Mutating a minibinder against a bacterial TetR-type protein

The target is a bacterial HTH tetR-type domain-containing protein, or possibly one domain of it: MARPSRNLDRKLVSAARQMLPETGLSGLCVREVSRRAGVNPGMFHYLFKSKEAFRRRVLLEIYEDFLGSFREAAEGPGGPRVRLRRVLVAFARFARDSRVQYSLMVRELLNAQPDMFAFAQANFPRHIGVLMALMEECRRAKVVRSLPGPALCAFAMGTMALPNVAVTAMERNGLKRVLGRPFKDFAAELLSDEMIEARADMVLAGLAPVRRP

The starting binder has 75 residues: NKEEEKKKIRKEFKKKFKELERQLMELVEMADEVEESGDEEKLEELLEKLAVAYGEANQLFYAIFMFIMNGPEDR

Predicted starting complex, target first:
Amino acid sequence: MARPSRNLDRKLVSAARQMLPETGLSGLCVREVSRRAGVNPGMFHYLFKSKEAFRRRVLLEIYEDFLGSFREAAEGPGGPRVRLRRVLVAFARFARDSRVQYSLMVRELLNAQPDMFAFAQANFPRHIGVLMALMEECRRAKVVRSLPGPALCAFAMGTMALPNVAVTAMERNGLKRVLGRPFKDFAAELLSDEMIEARADMVLAGLAPVRRP
Amino acid sequence: NKEEEKKKIRKEFKKKFKELERQLMELVEMADEVEESGDEEKLEELLEKLAVAYGEANQLFYAIFMFIMNGPEDR
């Protein structure tokens, strides 16, 4: 009376997400993903039309988790400045809490991985559109200066993402100590909630309208 | 063609990211030296290099942002 169904596909996706730090997107191997998930490799091909479809499903699930949190932050209560701040903090916290998966996705984009760029072009407009609309609200409310929306959004998101990318780069280069401190302590402080919130406030200050005498 | 131009642009992003990573490691070394010595002239040099690297990172993020948003074949 066994039903090999939706739970098996979720087990495969979960195993793949755990493997991404070691394999990257292009290096996911059906046999190893199946072995780690405890799923018969024959069932993999029953559940997914191709390896490419599976990789897209893995990326989509990671992205959907992010998108859900992002929309909640952007579309919840408060004025546009409050919501923008909350979005920046939520994004940075997601990047930190999903650092392995997030930083790997960023690195695959920068390594010219076509599958990752195609995924980004198909999906990233979904959250960027939310941010663009919120940024326009902020412009109308004079919370941010009158620059093109893409420039405001790229600056804000890039600045909030940079510490996580930097910590990942330091880790990949085997850095054990920074500024006389163990790397793990340095990274924990840099990515702390306190520093995330301070960084969001600095971004808002940098985006604020230029004062005129 | 457009696909070959996109491939060239993506490879340029890869090159710039590797350069930013190298700069980050250099900045970390300089920061350690400044922390040890307290040399204010070296601190000023560090801050100048940091500002340049940060500006280059923002330019790269903006270029990637625009490339992703203006990728016509997937939309």
């Amino acid at each position: 009376m066994a039903r090999p169904s939706r739970n098996l596909d979720r087990k495969l996706v979960s195993a793949a997400r755990q493997m991404l730090p070691e394999t990257g997107l292009s290096g996911l191997c059906v046999r190893e993903v199946s072995r780690r998930a405890g799923v018969n490799p024959g069932m993999f091909h029953y559940l997914f039309k191709s390896k490419e479809a599976f990789r897209r499903r893995v990326l989509l699930e990671i992205y959907e988790d992010f998108l859900g949190s992002f929309r909640e932050a952007a579309e919840g209560p408060g004025g546009p400045r409050v919501r923008l701040r909350r979005v920046l903090v939520a994004f940075a916290r997601f990047a930190r809490d999903s650092r392995v998966q997030y930083s790997l996705m960023v690195r695959e984009l920068l390594n010219a991985q076509p599958d990752m760029f195609a995924f980004a072009q198909a999906n990233f407009p979904r959250h960027i559109g939310v941010l663009m609309a919120l940024m326009e609200e902020c412009r109308r409310a004079k919370v941010v200066r009158s620059l093109p929306g893409p420039a405001l959004c790229a600056f804000a998101m890039g600045t909030m993402a940079l510490p996580n990318v930097a910590v990942t780069a330091m880790e990949r280069n085997g850095l054990k100590r920074v500024l006389g401190r163990p790397f793990k302590d340095f990274a924990a402080e840099l990515l702390s909630d306190e520093m995330i919130e301070a960084r969001a406030d600095m971004v808002l200050a940098g985006l604020a309208p230029v004062r005129r005498p | 063609n457009k696909e070959e131009e996109k491939k060239k642009i993506r490879k340029e992003f890869k090159k710039k990211f590797k350069e930013l990573e190298r700069q980050l490691m250099e900045l970390v070394e300089m920061a350690d030296e400044v922390e040890e010595s307290g040399d204010e002239e070296k601190l000023e040099e560090l801050l100048e290099k940091l500002a340049v690297a940060y500006g280059e990172a923002n330019q790269l993020f903006y270029a990637i942002f625009m490339f992703i948003m203006n990728g016509p074949e997937d939309r």

The binder's two helices lie across a mostly helical, largely nonpolar site that includes target Leu110, Phe117, Ile128, Ala154, Leu162, Ala169 and a loop around Leu179. Below, residues numbered above 100 are the target's and the rest are the binder's. All structures and outcomes are computed rather than measured. Each mutant is made from, and compared with, the incumbent, meaning the best design so far.

Is a mutant with tyrosine in place of Arg10, tryptophan in place of Glu21, tyrosine in place of Ala31 and valine in place of Phe65 an improvement? No, it is predicted to be a large step backward. Originally, Glu21 hydrogen-bonds to Asn173 and Phe65 sits among Ile128, Pro150, Cys153 and Ala154. Valine may underfill that hollow, but the mutant cannot be placed reliably, and no single mutation can be blamed.

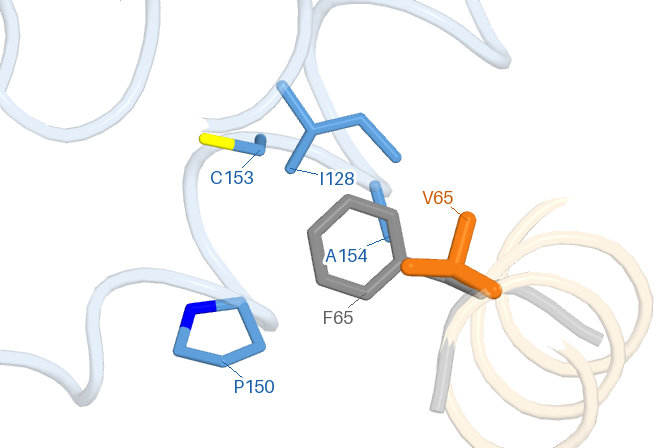
Valine in place of Phe65 near Ile128, Pro150, Cys153 and Ala154, with the old side chain gray, the new one orange and target residues blue. Dashes in these pictures mark polar contacts in a single prediction; some don't hold up in repeat predictions, and the text doesn't count them.

Should you worry that tyrosine in place of Lys2 and Glu35, histidine in place of Tyr62 and methionine in place of Phe65 might wreck binding? No, they are predicted to enhance it, and all are carried forward. Tyr35 keeps the contact with Leu179 and adds Gly180, while flexible, nonpolar Met65 retains the partners of Phe65. His62 keeps Ala154 but loses Pro150 and Ala151, and Tyr2 has no lasting contact. Better coverage of the target loop may contribute.

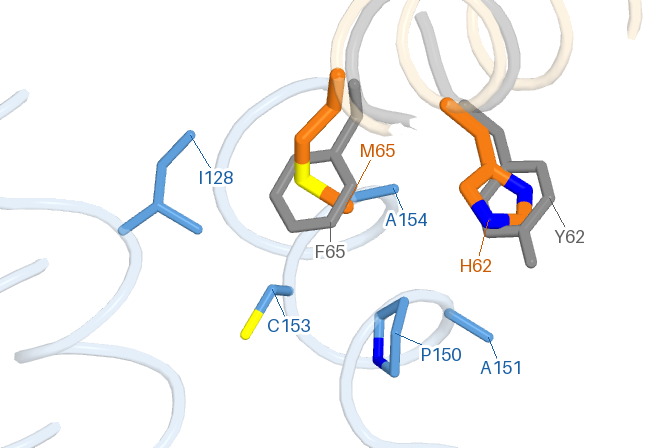
Methionine in place of Phe65 and histidine in place of Tyr62, near Ile128, Pro150 and Ala154.

With leucine in place of Arg10, valine in place of Met25 and histidine in place of Tyr54, does the design bind less or more avidly? More avidly, by prediction, making it the incumbent. Leu10 adds Leu110 to arginine's partners, Ala112 and Phe117, a greasy patch that plausibly prefers an uncharged side chain. Val25 stays against Asn173 and trades Leu175 for Ala169. His54 loses Leu162 but preserves the hydrogen bond to Thr159.

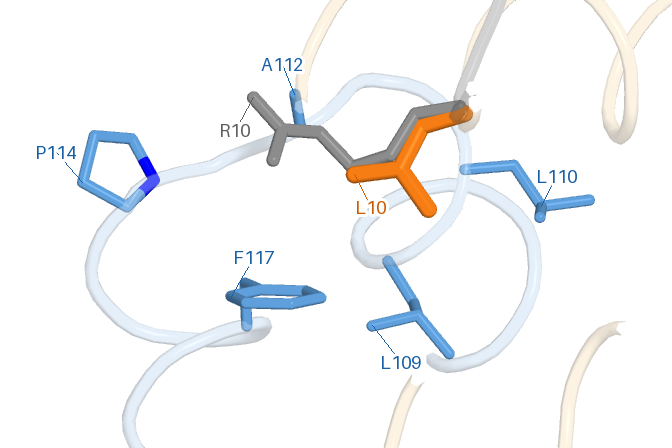
Leucine in place of Arg10, near Leu110, Ala112 and Phe117.

What follows from tyrosine in place of Glu21? Decline, and the predicted drop is large. In the incumbent, Glu21 touches Ala169 and forms a salt bridge with Arg172. Tyrosine reaches both but has no negative charge to offer. This lone mutation suggests that the charge pair matters, although a backbone hydrogen bond from binder Ile68 to Gln121 also disappears.

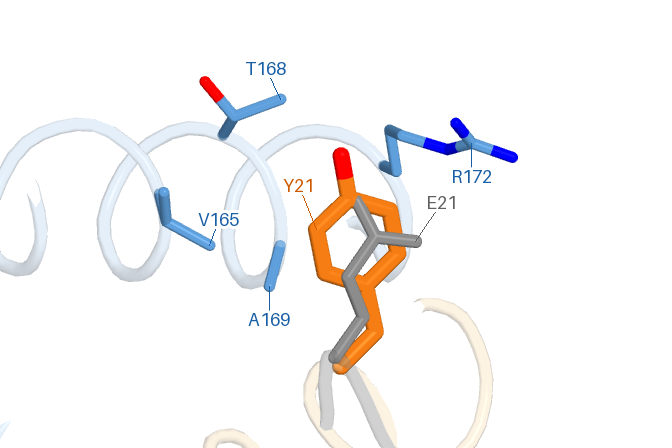
Tyrosine in place of Glu21, near Ala169 and Arg172.

Do phenylalanine in place of Leu10, lysine in place of Glu21 and valine in place of Ile68 improve on the incumbent? No, predicted binding is far worse. The model finds no trustworthy arrangement, so the new contacts are unknown. Lysine would put a positive charge where glutamate pairs with Arg172, a plausible cause, though either other mutation could upset nonpolar packing.

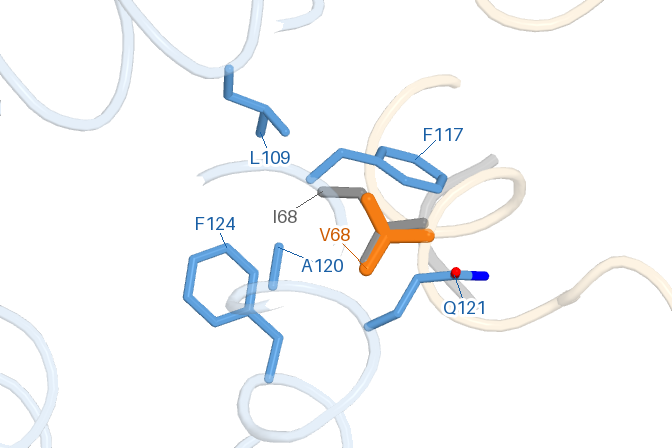
Valine in place of Ile68, near Ala120, Gln121 and Phe124.

Is there reason to worry about tryptophan in place of Lys14 and Ala31, with methionine in place of Tyr35? Yes, binding is predicted to worsen. Trp14 reaches Arg107 but gives up lysine's hydrogen bond to Asn111. Trp31 leans on Leu179, whereas Met35 only grazes it and loses Gly180. The added bulk apparently fails to repay those losses.

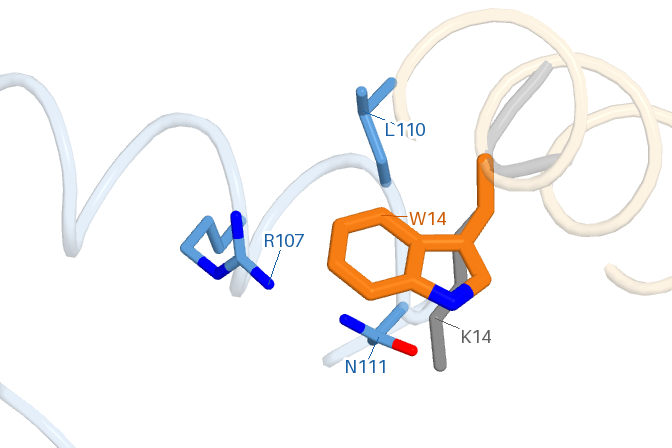
Tryptophan in place of Lys14, near Arg107, Leu110 and Asn111.

Does glycine in place of Val28 make the design bind less or more avidly? More avidly, according to the computation, and the mutation is kept. Valine presses against Met170, Leu175 and Val178, which glycine hardly reaches. However, binder Glu29 now meets Leu175, Ala31 meets Leu179 and Asp32 meets Arg177. Removing the side chain may let the target loop settle closer, outweighing glycine's usual cost in a helix.

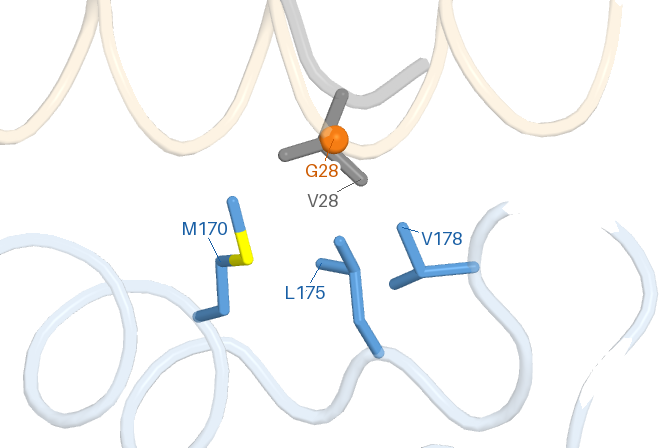
Glycine in place of Val28, near Met170, Leu175 and Val178.

What is the effect of phenylalanine in place of Tyr2, threonine in place of Asn58 and isoleucine in place of Phe61? Negligible, by prediction, so the incumbent stays. Thr58 keeps Phe155 and adds Gly158, Ile61 keeps Gly158 and adds Ala154, and Phe2 has no regular partner. This stretch seems to accept other shapes without rewarding the added contacts.

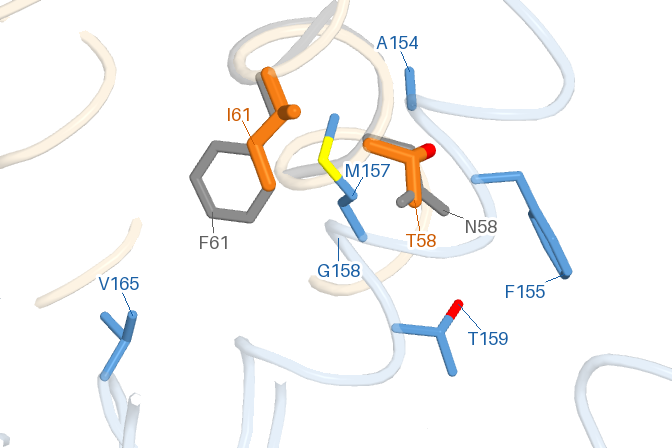
Threonine in place of Asn58 and isoleucine in place of Phe61, near Ala154, Phe155 and Gly158.

Is it an improvement to put tryptophan in place of Lys7, asparagine in place of Lys14, leucine in place of Glu21 and proline in place of Glu29? No, it is a predicted step backward. Trp7 rests on Ala112 and Asn14 preserves the hydrogen bond to Asn111, but Leu21 forfeits the Arg172 salt bridge. Pro29 largely loses Leu175 and may distort the first helix. Either of those last two changes could be responsible.

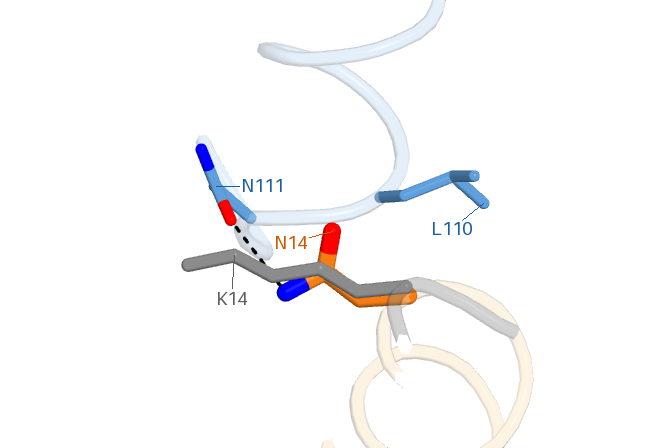
Asparagine in place of Lys14, near Leu110 and Asn111.

Should asparagine in place of Tyr35, valine in place of Ile68 and arginine in place of Met69 cause concern? Yes, binding is expected to weaken. Asn35 loses Gly180, and Arg69 loses Pro125 while bringing a charge toward nonpolar Ile128. Val68 keeps Ala120 and Phe124 and picks up Pro125, so the polar replacements look the likelier causes.

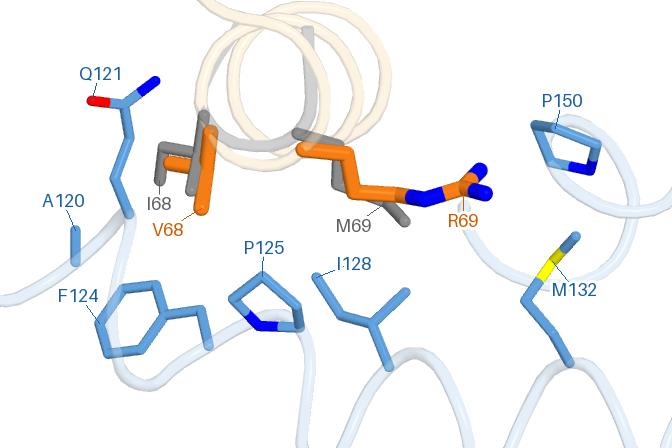
Valine in place of Ile68 and arginine in place of Met69, near Phe124, Pro125 and Ile128.

Does a mutant with methionine in place of Tyr35, histidine in place of Ile68 and glutamine in place of Gly71 bind less or more avidly? Far less avidly, the model predicts. His68 abandons Ala120 and Phe124 for Phe117, and Met35 loses Gly180. Gln71, in a binder loop, makes fuller contact with Gln121, apparently too little to offset the lost packing.

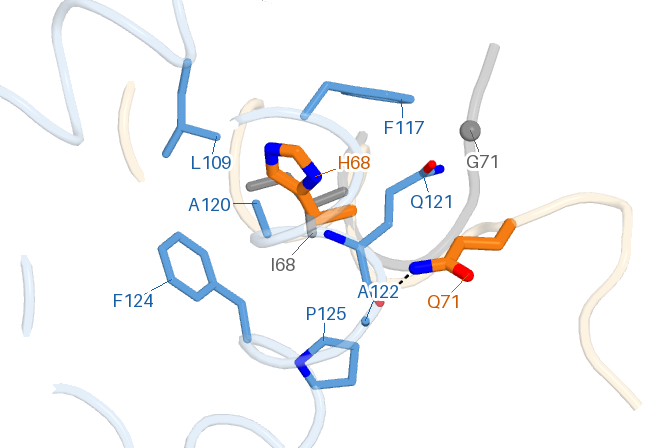
Histidine in place of Ile68 and glutamine in place of Gly71, near Phe117, Ala120, Gln121 and Phe124.

What verdict describes the consequence of tyrosine in place of Phe61? None: predicted binding is about the same, and Phe61 stays. Tyr61 adds Ala154 and Met157 to the Gly158 contact, and binder Asn58 gains a hydrogen bond to the backbone of Thr159, while Lys14 loses its packing against Asn111. The contacts do not clearly explain why these gains bring no benefit.

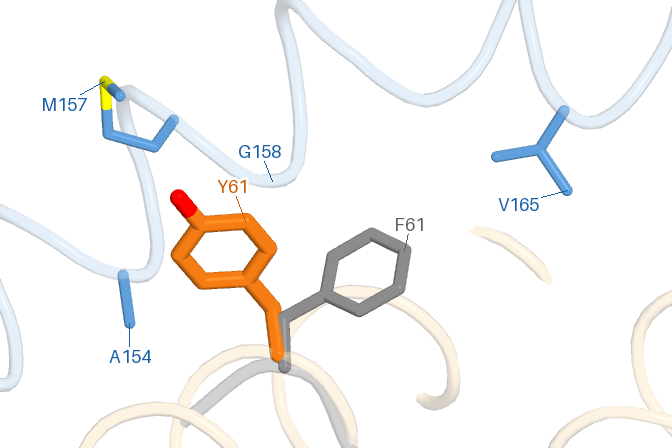
Tyrosine in place of Phe61, near Ala154, Met157 and Gly158.

Is the incumbent improved by glutamate in place of Leu24, asparagine in place of Asp32, phenylalanine in place of Tyr35 and alanine in place of Phe67? No, computed binding is worse. Asn32 still hydrogen-bonds to the target loop's backbone, Phe35 retains Leu179 and Gly180, and Ala67 still touches Phe117. Glu24 keeps Ala166 but loses Leu162 and Val165, making a charge on this nonpolar surface the leading suspect.

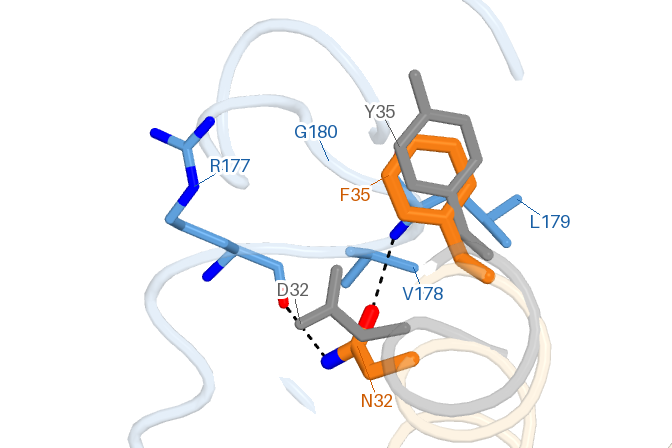
Asparagine in place of Asp32 and phenylalanine in place of Tyr35, near Arg177, Val178, Leu179 and Gly180.

Might serine in place of Asn1, lysine in place of Phe17 and phenylalanine in place of Arg75 wreck binding? No, they seem to leave predicted binding alone, and the incumbent stands. Neither end residue engages the target steadily, before or after. Lys17 keeps Val106 and Leu110, perhaps through its hydrocarbon stem, but loses Val165 and approaches the like-charged Arg172. Why this costs so little is unclear from the contacts.

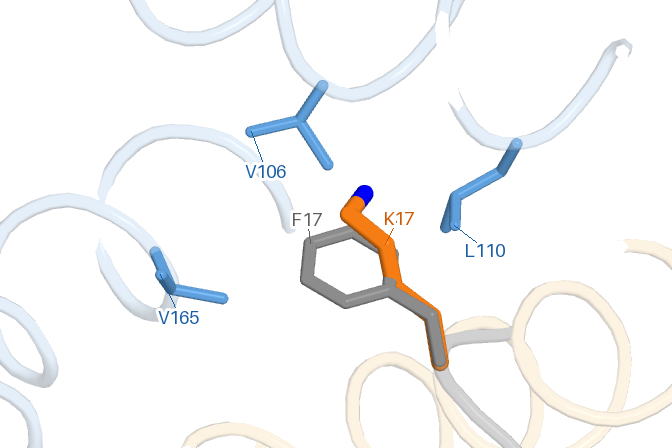
Lysine in place of Phe17, near Val106, Leu110 and Val165.

With histidine in place of Lys14, lysine in place of Asp32 and tyrosine in place of Ile68, is binding less or more avid? Much less avid, by prediction. His14 loses the hydrogen bond to Asn111. Lys32 loses aspartate's hydrogen bonds to the backbone of Leu179 and Gly180, and brings a positive charge near Arg177. Tyr68 adds Phe117 and Gln121 but may crowd its surroundings, since binder Met69 loses Pro125.

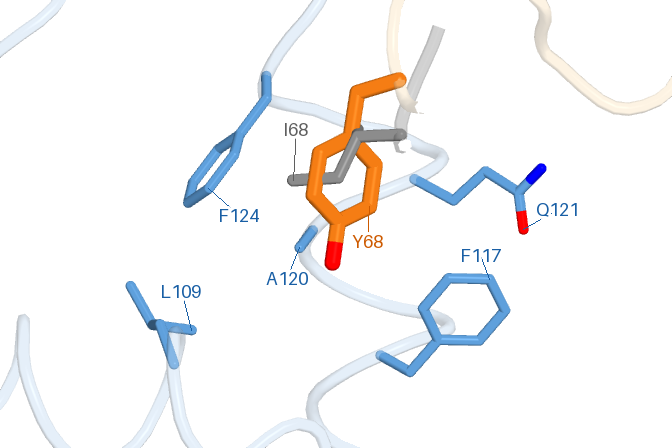
Tyrosine in place of Ile68, near Phe117, Ala120, Gln121 and Phe124.

The best design overall carries Tyr2, Leu10, Val25, Gly28, Tyr35, His54, His62 and Met65. It is predicted to bind far better than the start, with a confidently modelled interface.

Its sequence is: NYEEEKKKILKEFKKKFKELERQLVELGEMADEVYESGDEEKLEELLEKLAVAHGEANQLFHAIMMFIMNGPEDR

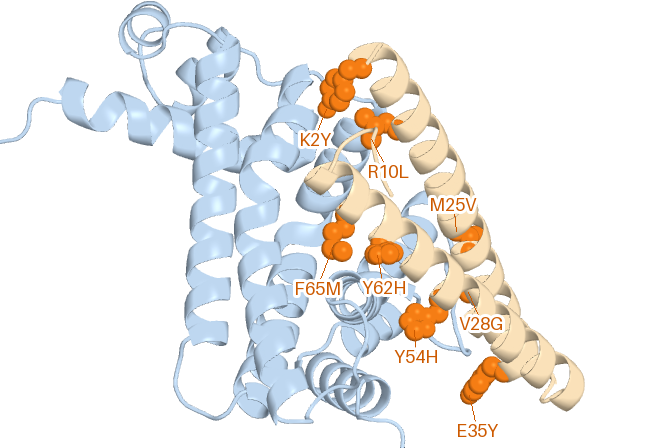
The final complex, with the target pale blue, the binder pale orange and side chains that differ from the start as orange spheres.

On the binder's first helix, the predictions favor glutamate at 21 to pair with Arg172 and glycine over valine at 28 beside the target loop, the two preferences supported by lone mutations. Combined mutations suggest leucines at 10 and 24 for the nonpolar patches, a hydrogen-bond partner for Asn111 at 14, aspartate at 32 for the loop backbone, and an aromatic ring at 35 over Leu179 and Gly180.

On the second helix, the favored design has a hydrogen-bonding histidine at 54 facing Thr159, and nonpolar Met65, Ile68 and Met69 covering the surface around Phe124, Pro125 and Ile128. Binder positions 17, 58 and 61 and the chain ends appear more tolerant. The predictions argue against removing the negative charge at 21 and, less directly, against charges at 24 or 69, proline at 29, lysine at 32 and rings at 68. Added contacts alone do not ensure better predicted binding.